The target was a protein containing the DUF1993 domain. Its binding site joined two stretches of chain, distant in sequence, where helices gave way to loops with exposed backbone.

Target sequence: MTISLYDLSVPTFLQTSRAIGNVLDRAVQYCGEAGANPDDFVEVRLFDDMAPFHFQIEALKNHSVWGLKTVKTGAFTPPPLVGPMPFSDLQAIVRQAIADLEALTPDEVNSWSGKDLEIDVFRPLDPANASTSKWGPQRLAFTPETYLLTYSLPNFYFHVVTAYNILRAQGMPIGKGDYEGTLRSKPA

The starting binder was a 123-residue nanobody: EVQLVESGGGVVQPGGSLRLSCAASGFTISDSILYWYRQAAGIERELIASIFPLGITGYVDSVKGRFTISRDNSENTMYLQMNSLRAEDTGLYYCAARVYTFTRLDVESEKYWGQGTLVTVSS

Predicted structure:
């Protein structure tokens, strides 16, 4: 038995998207406990040269939902970034990402398997010195499986865990189990 | 051992000012959400102010503009500056902190409380 394109992608994105949605909901609860405004956290960065919290949440959707749309269409064309917004709108982005993923069926997604794709991906132009390199488009050949597993999923996890870490660095009582969410274990 | 010790309470006339201190030991305050609560006679403790590790603050409406929470990480001490004090500000003032401990598998947190310092606002 092999894992289908649907099984490797949609449930994988859903698990972590649902988990971060719960983390955002808990962050609002902890702000309420502290008398603080959740909107004060939307522009917080983990480090000065890393993107702020709102970017991390937009990137979640762009690398999950739009990663799957990329393997469907052959081009990565997510909507433009909105930028800073109320924390409740960031929660809504995650809820919408979950709804969009839930709308995909195994039959549709599995029908995309077997394509040869050439996709422009944004990468360091000098990968030996990635931390100091300029970035630009590189046209690379993929299958849907290799695009999702080697580009979309690593980027998705990077941005989601960065959002998690921004909140944790603010002392919010969240842990690794909150990031893992509900595991896809077999029934006992 | 985690300890929080409040000081600076006393008697003050309406319109006056007090500065409360909360000295912490057994943990580093810069990593914690820190809180001030107060308790008037016959009432449950109420949150009045908070400060997060990067300095984001929260206040309840009844103290906004009059009270300022701050901290000095080098002294491991939190403060509450109370200005324009009113009779209804009378009560026991508690500091609290959400302190984190690491387990083999994850992180846990617990809220620790000081003993309280009495503030009395009377003419």
């Amino acid at each position: 038995m092999t894992i289908s394109l649907y099984d490797l992608s949609v449930p994988t994105f859903l698990q972590t998207s649902r988990a971060i949605g719960n983390v955002l909901d808990r962050a609002v609860q902890y702000c309420g406990e502290a008398g603080a405004n959740p909107d004060d956290f939307v522009e917080v960065r983990l480090f000065d040269d890393m993107a702020p919290f709102h970017f991390q949440i937009e990137a979640l959707k762009n690398h999950s939902v739009w990663g799957l749309k990329t393997v469907k269409t052959g081009a990565f064309t997510p909507p433009p970034l909105v930028g800073p917004m109320p924390f409740s709108d960031l929660q809504a982005i995650v809820r919408q990402a979950i709804a969009d993923l839930e709308a995909l069926t195994p039959d549709e997604v599995n029908s995309w398997s077997g394509k040869d794709l050439e996709i422009d991906v944004f990468r360091p132009l000098d990968p030996a010195n990635a931390s100091t390199s300029k970035w630009g488009p590189q046209r690379l050949a993929f299958t849907p499986e290799t695009y999702l597993l080697t580009y979309s999923l690593p980027n998705f996890y990077f941005h989601v865990v960065t959002a998690y870490n921004i909140l944790r660095a603010q002392g919010m009582p969240i842990g690794k189990g909150d990031y893992e969410g509900t595991l896809r274990s077999k029934p006992a | 051992e985690v300890q929080l010790v409040e000081s600076g309470g006393g008697v003050v006339q309406p319109g006056g000012s007090l500065r409360l201190s909360c000295a912490a030991s057994g943990f580093t305050i810069s990593d914690s959400i820190l809180y001030w609560y107060r308790q008037a006679a016959g009432i449950e403790r109420e949150l009045i102010a908070s400060i997060f590790p990067l300095g984001i603050t929260g206040y309840v409406d009844s103290v906004k503009g009059r009270f300022t929470i701050s901290r000095d990480n080098s002294e491991n001490t939190m403060y509450l500056q109370m200005n324009s004090l009113r009779a209804e500000d009378t009560g026991l003032y508690y500091c609290a902190a959400r302190v984190y401990t690491f387990t083999r598998l994850d992180v846990e947190s617990e809220k620790y409380w000081g003993q309280g310092t009495l503030v009395t606002v009377s003419s």

All structures and binding outcomes described here were inferred by computation, not observed in experiments. Numbering runs sequentially along each chain and follows no antibody scheme.

At the outset, the binder's Tyr35, Leu47, Ser50 and Phe52 gathered around target Ala34. Binder Pro53 and Leu54 lay against target Gln170, while Arg98 and Tyr100 of CDR3 met target Pro173. Each round mutated the incumbent, the best design so far, and was judged against it.

In round 1, Ser50Leu/Ile56Asp was a large step backward in predicted binding. In CDR2, Ser50 had hydrogen-bonded to the backbone of target Ala34, and Ile56 had rested on target Asp40 and Phe41. Leucine cannot make that side-chain bond, and aspartate would bring like charges together. Either could have been responsible, but the variant could not be placed reliably on the target.

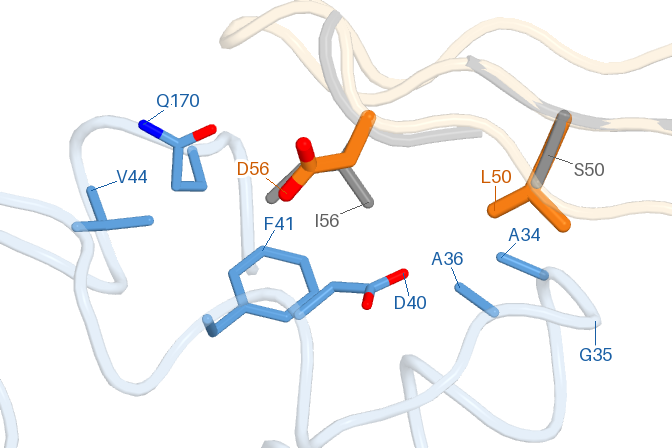
Ser50Leu/Ile56Asp is laid onto the earlier pose near target Ala34, Asp40 and Phe41, with old side chains gray, new ones orange and target residues blue. Each close-up shows one of several predicted models, with close polar atoms joined by dashes; the text goes by what most predictions agree on, which may be fewer bonds.

Round 2 tried Ile33Phe/Ser50Phe/Arg98Lys: a far worse binder, by prediction. The original residues had touched target Gly171, Ala34 and Pro173, respectively. No dependable pose emerged, so crowding by the two new rings was plausible but could not be separated from the loss of arginine.

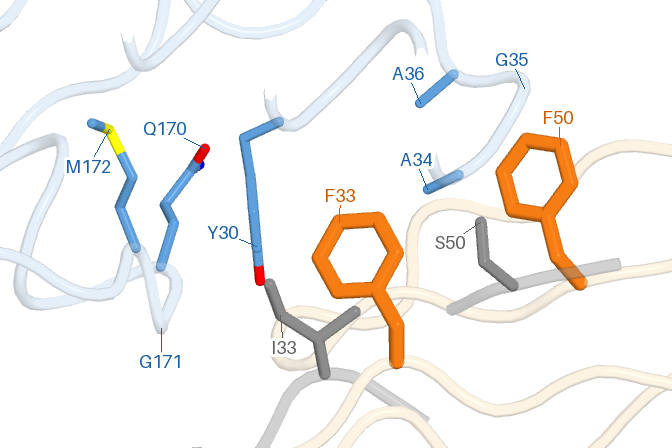
Ile33Phe and Ser50Phe are shown with target Tyr30, Ala34 and Gly171.

The Gly58Ser/Tyr100Lys variant of round 3 was predicted to bind more strongly and became the incumbent. Where glycine had only grazed the target, Ser58 hydrogen-bonded to the backbone of target Gly35 and leaned on Ala36. Lys100 kept the tyrosine's contacts with target Arg168 and Pro173, though not those with Gly171. Binder Leu54 lost a backbone hydrogen bond, but Val107 and Ser109 gained contacts, and both Tyr35 and Arg98 now engaged target Glu33. Neither mutation could be credited separately at this stage.

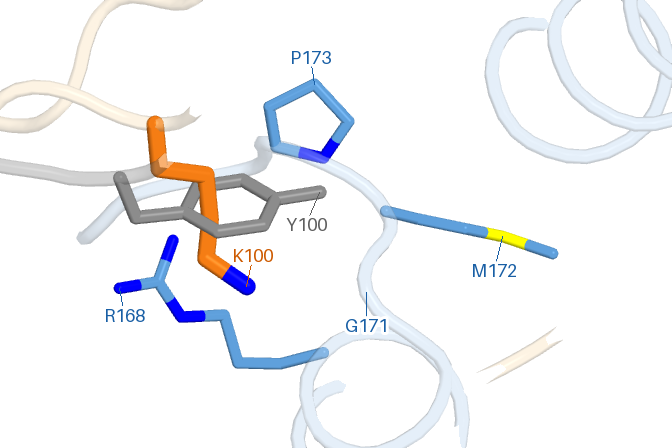
Tyr100Lys is shown beside target Arg168, Gly171 and Pro173.

For Ser50Phe/Arg98Tyr, in round 4, computed binding was greatly weakened. The mutations removed the hydroxyl that bonded to target Ala34 and the charge that formed a salt bridge with target Glu33, and no reliable pose was found. Every bulky replacement of binder Ser50 had now fared badly, suggesting a cramped position, although none had been made alone.

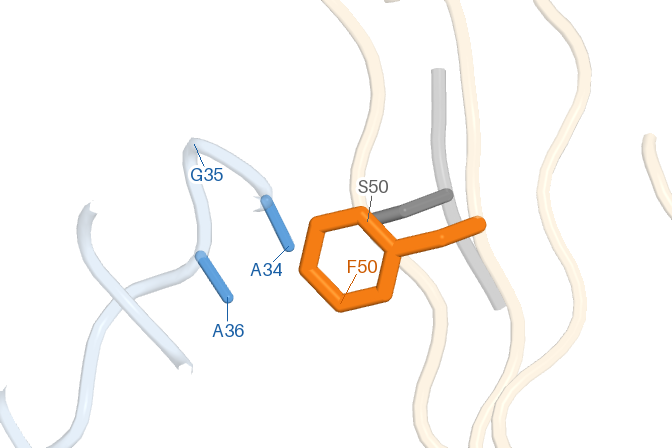
Ser50Phe is shown against target Ala34, Gly35 and Ala36.

In round 5, the reversion Lys100Tyr was a step backward in predicted binding. Tyrosine made more local contacts than lysine, including hydrogen bonds to the backbone of target Gly171 and Met172. Elsewhere, however, binder Ser58 lost its hydrogen bond, and Val107 and Ser109 lost their contacts with target Ile174 and Pro173. Accommodating the ring may have compromised the wider fit.

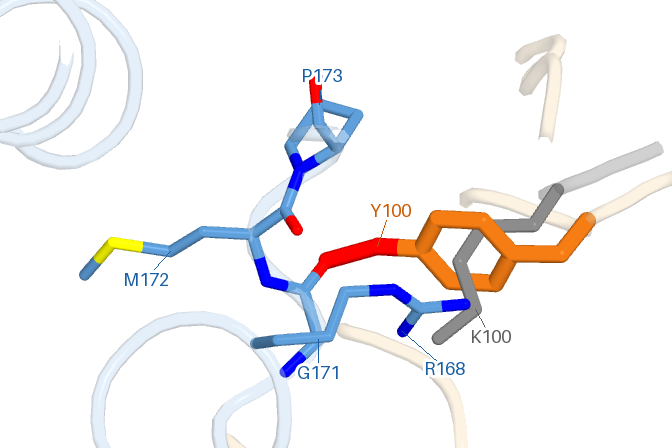
Lys100Tyr is shown with target Arg168, Gly171, Met172 and Pro173.

Round 6 tried Arg98Leu/Lys100Tyr: a much poorer binder, as modelled. Leu98 still touched target Pro173 but could not pair with Glu33, and binder Tyr35 lost its hydrogen bond and packing to that same glutamate. Since this setback exceeded that of Lys100Tyr alone, disruption around target Glu33 probably added to the cost.

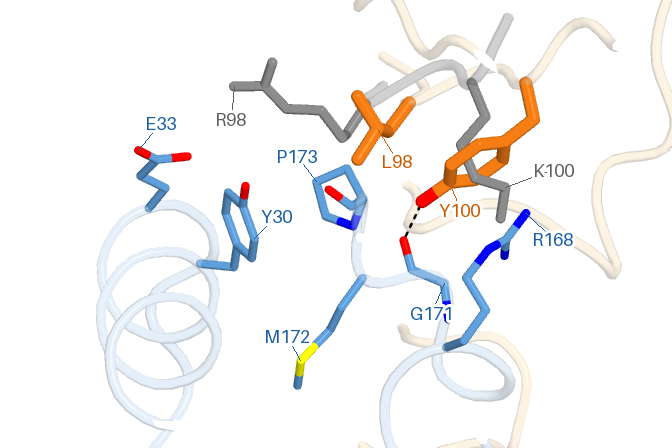
Arg98Leu/Lys100Tyr is shown with target Glu33, Arg168 and Pro173.

The Thr28Ser/Leu105Asn variant of round 7 was expected to bind more strongly and was carried forward. Binder position 28 had no persistent target contact in either form, and position 105 merely brushed target Lys176 before and after. The contacts did not explain the gain.

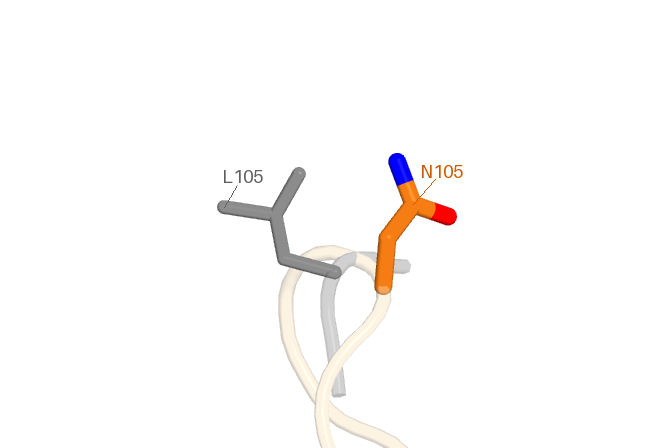
Leu105Asn is shown with no target residue near enough to be drawn.

For Ser109Ala, in round 8, computed binding was weakened. Both side chains rested on target Pro173, so removing the hydroxyl cost no evident contact. Binder Lys100, however, now lay close to the like charge of target Arg168, hinting at an indirect penalty from a shift in CDR3.

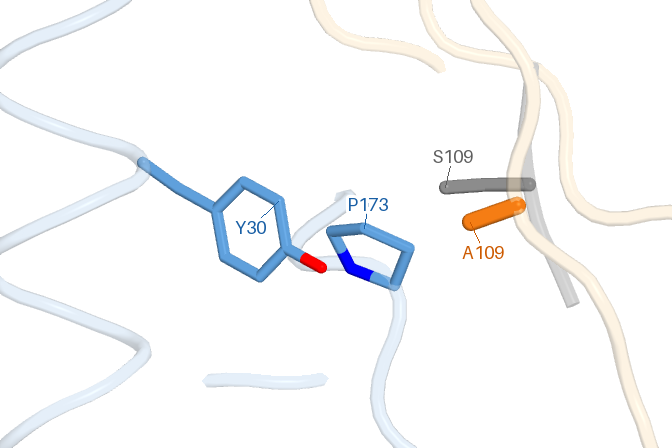
Ser109Ala is shown near target Tyr30 and Pro173.

In round 9, Ile56Tyr/Arg98Lys was a large step backward in modelled binding. Tyr56 added hydrogen bonds to target Asp40 and the backbone of Asn37, and Lys98 preserved the salt bridge with target Glu33. Yet binder Tyr35 lost its bond to that glutamate, Ser58 came away from target Ala36, and Lys100 approached target Arg168. These changes may have outweighed the new bonds, with neither mutation identifiable as the cause.

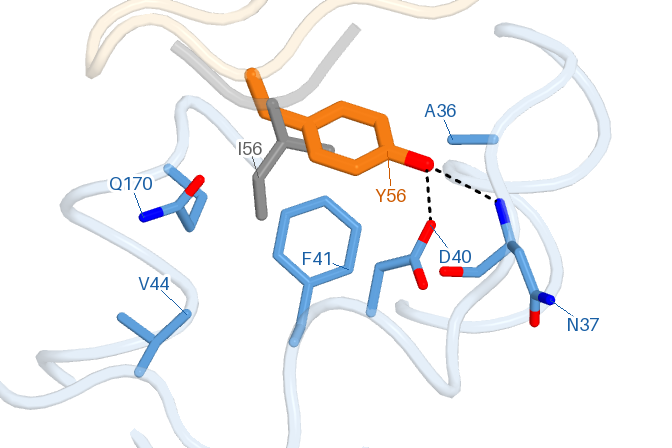
Ile56Tyr is shown among target Ala36, Asn37, Asp40 and Phe41.

Round 10 tried Asp106Asn: a better binder by prediction, and the new incumbent. The amide, like the acid before it, only skirted target Gly175 to Gly177, though it also came near Asp178. Removing a negative charge beside that target aspartate may have helped. Elsewhere, binder Leu54 reached target Ala169 and Lys100 reached target Gly171, while Arg98 left target Pro173.

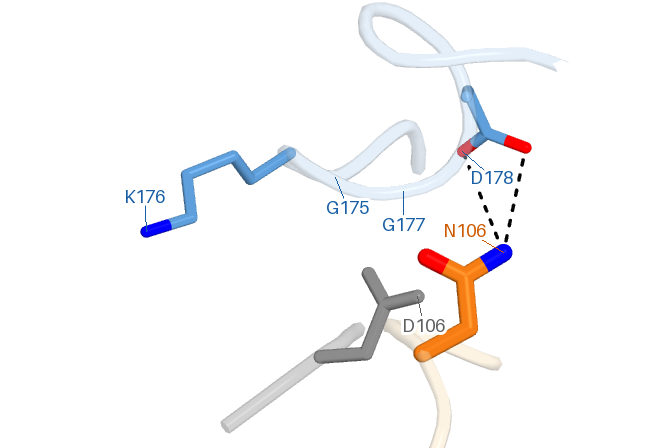
Asp106Asn is shown alongside target Gly175, Lys176, Gly177 and Asp178.

The Leu54Arg variant of round 11 was predicted to bind about as strongly as the incumbent and was not kept. Arginine held the contact with target Gln170, gave up Ala169 and found no salt-bridge partner. Small gains and losses of packing elsewhere appeared to cancel.

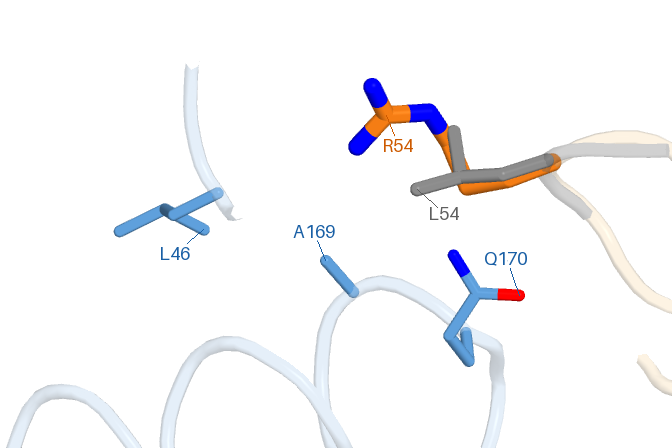
Leu54Arg is shown with target Leu46, Ala169 and Gln170.

For Arg98Leu, in round 12, computed binding was sharply weakened. Leucine touched target Pro173, but the salt bridge to Glu33 disappeared, together with binder Tyr35's hold on that glutamate. This single mutation suggested that, in this incumbent, arginine supported a small polar network that hydrophobic contact could not replace.

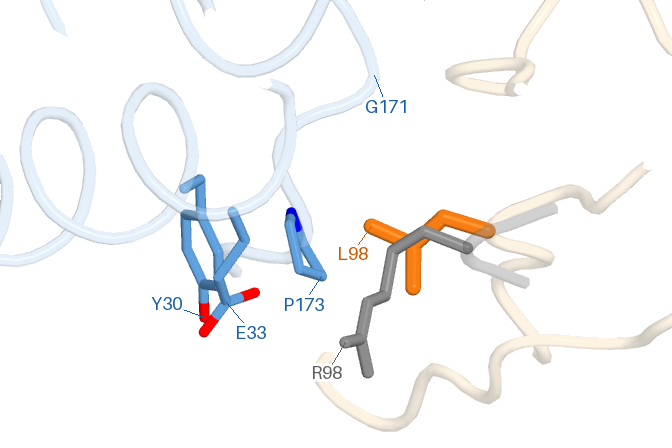
Arg98Leu is shown with target Tyr30, Glu33, Gly171 and Pro173.

In round 13, Pro53Val/Leu54Arg/Phe102Ser improved predicted binding and became the incumbent. Val53 kept proline's packing on target Gln170 and Gly171 and added a backbone-to-backbone hydrogen bond with Gln170. Proline lacks a backbone NH, so its replacement offered a plausible explanation, though it was not tested alone. Arg54, earlier neutral by itself, touched target Ala169 and Gln170, while Ser102 made no lasting contact. Binder Lys111 also settled against target Glu33.

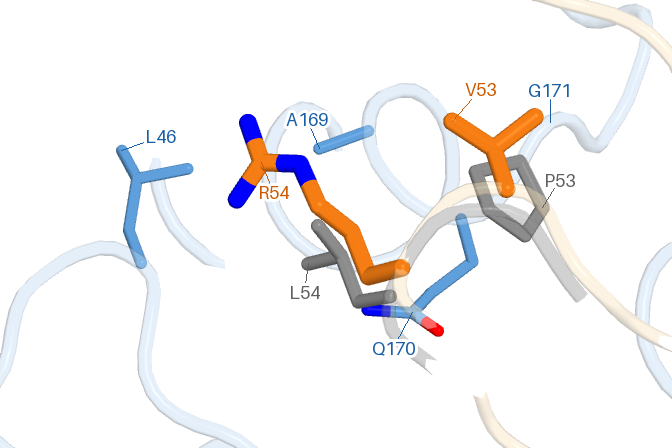
Pro53Val and Leu54Arg are shown beside target Ala169, Gln170 and Gly171.

Round 14 tried Val107Trp/Lys111Asn: a far weaker binder, as computed. Tryptophan covered target Pro173 to Gly175, as valine had, and extended to Arg168. Asn111 lost the lysine's contact with target Glu33, and the hydrogen bonds from binder Tyr35 and Ser58 also went. The large ring may have displaced the binder, the lost charge may have mattered, or both.

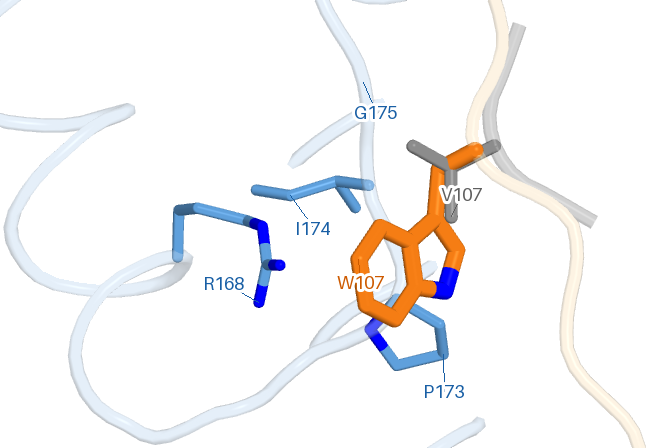
Val107Trp is shown against target Arg168, Pro173, Ile174 and Gly175.

The Val53His variant of round 15 was predicted to bind much less strongly. Histidine retained the backbone bond with target Gln170 and added a bond to the backbone of Ala169. However, target Gly171 lost its contacts with binder positions 33, 53 and 100. The larger, polar side chain seemed to gain its extra bond by unseating its neighbours.

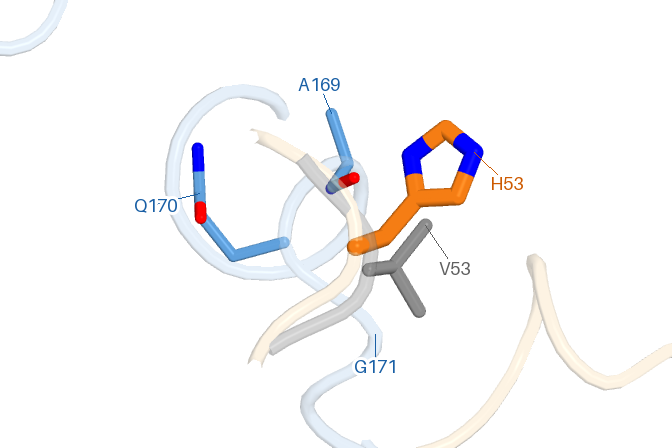
Val53His is shown with target Ala169, Gln170 and Gly171.

For Arg98Leu/Ser109Ala, in round 16, computed binding was essentially unchanged, and the incumbent stayed. Both new residues touched target Pro173, while target Glu33 lost its contacts with binder Tyr35, Arg98 and Lys111. Each mutation had been harmful in an earlier incumbent, and the local contacts did not explain why the pair was now tolerated.

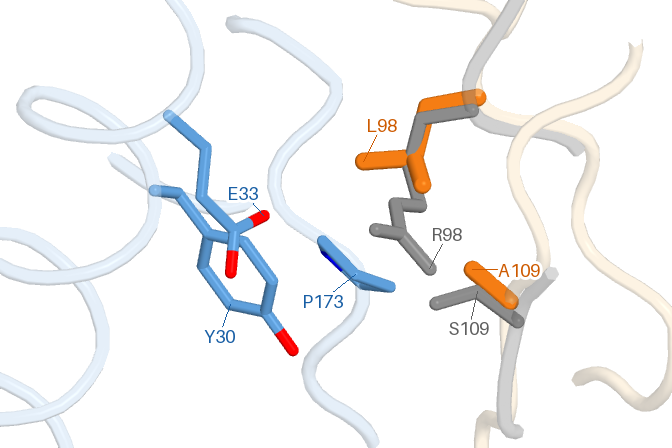
Arg98Leu/Ser109Ala is shown with target Tyr30, Glu33 and Pro173.

In round 17, Lys100Tyr was a step backward in predicted binding. In this incumbent, lysine already hydrogen-bonded to the backbone of target Gly171 and lay against Arg168 and Pro173. Tyrosine did the same, so the preference for lysine recurred without an evident cause in the contacts.

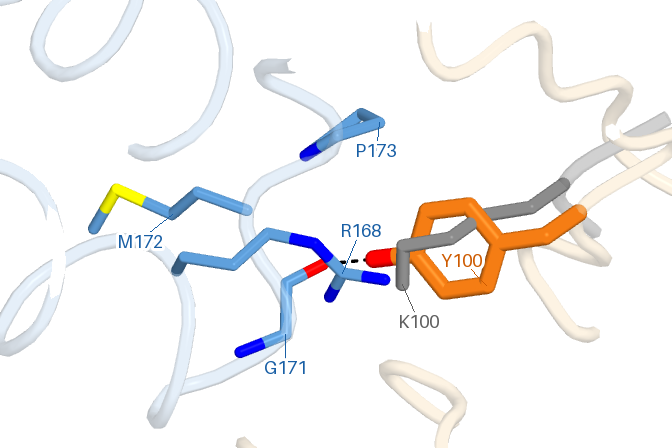
Lys100Tyr is shown beside target Arg168, Gly171 and Pro173.

Round 18 tried Arg98Leu: no appreciable change in modelled binding, and no change of incumbent. As in round 12, leucine touched target Pro173 while the network around Glu33 came apart. Binder Lys111 was an unlikely substitute for the arginine, because it too lost contact with the glutamate. Perhaps the mutations of round 13 had anchored CDR2 well enough to make the salt bridge dispensable.

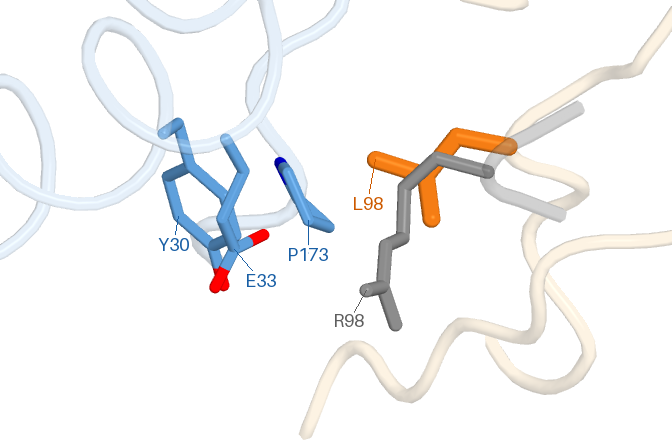
Arg98Leu is shown near target Tyr30, Glu33 and Pro173.

The best design overall was therefore that of round 13, carrying Thr28Ser/Pro53Val/Leu54Arg/Gly58Ser/Tyr100Lys/Phe102Ser/Leu105Asn/Asp106Asn. It was predicted to bind far better than the starting nanobody, with a confidently modelled interface.

Final sequence: EVQLVESGGGVVQPGGSLRLSCAASGFSISDSILYWYRQAAGIERELIASIFVRGITSYVDSVKGRFTISRDNSENTMYLQMNSLRAEDTGLYYCAARVKTSTRNNVESEKYWGQGTLVTVSS

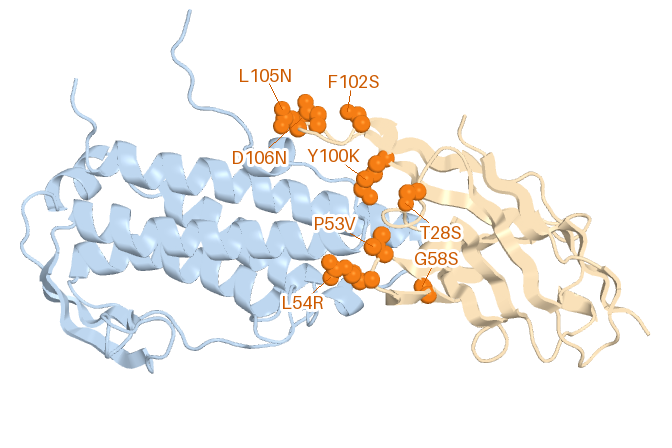
The whole final complex is shown with the target pale blue, the binder pale orange and the side chains that differ from the start as orange spheres.

Taken together, the predictions favored a binder that hydrogen-bonded to the target's exposed backbone and packed closely around it. At target Ala34 to Phe41, this meant small hydroxyl side chains at binder positions 50 and 58, with hydrophobic support from Leu47, Phe52 and Ile56. Target Glu33 was served by binder Tyr35, Arg98 and Lys111. Arginine remained the safest choice at 98, although leucine was tolerated in the best design.

Along target Arg168 to Gly177, the favored binder had valine at 53, with its backbone bonded to target Gln170, and lysine rather than tyrosine at 100. Position 54 accepted leucine or arginine. Compact Val107 and Ser109 covered target Pro173, neutral asparagine was preferred to aspartate at 106, and in the final model the backbone of Asn105 paired with that of target Lys176 and Gly177.

The predictions argued against histidine at binder position 53 and, less certainly because these came with other mutations, against bulk at 33, 50 or 107 and aspartate or tyrosine at 56. Variants with larger rings repeatedly gained local contacts while losing established ones, so a side chain was best judged by the fit of the whole interface.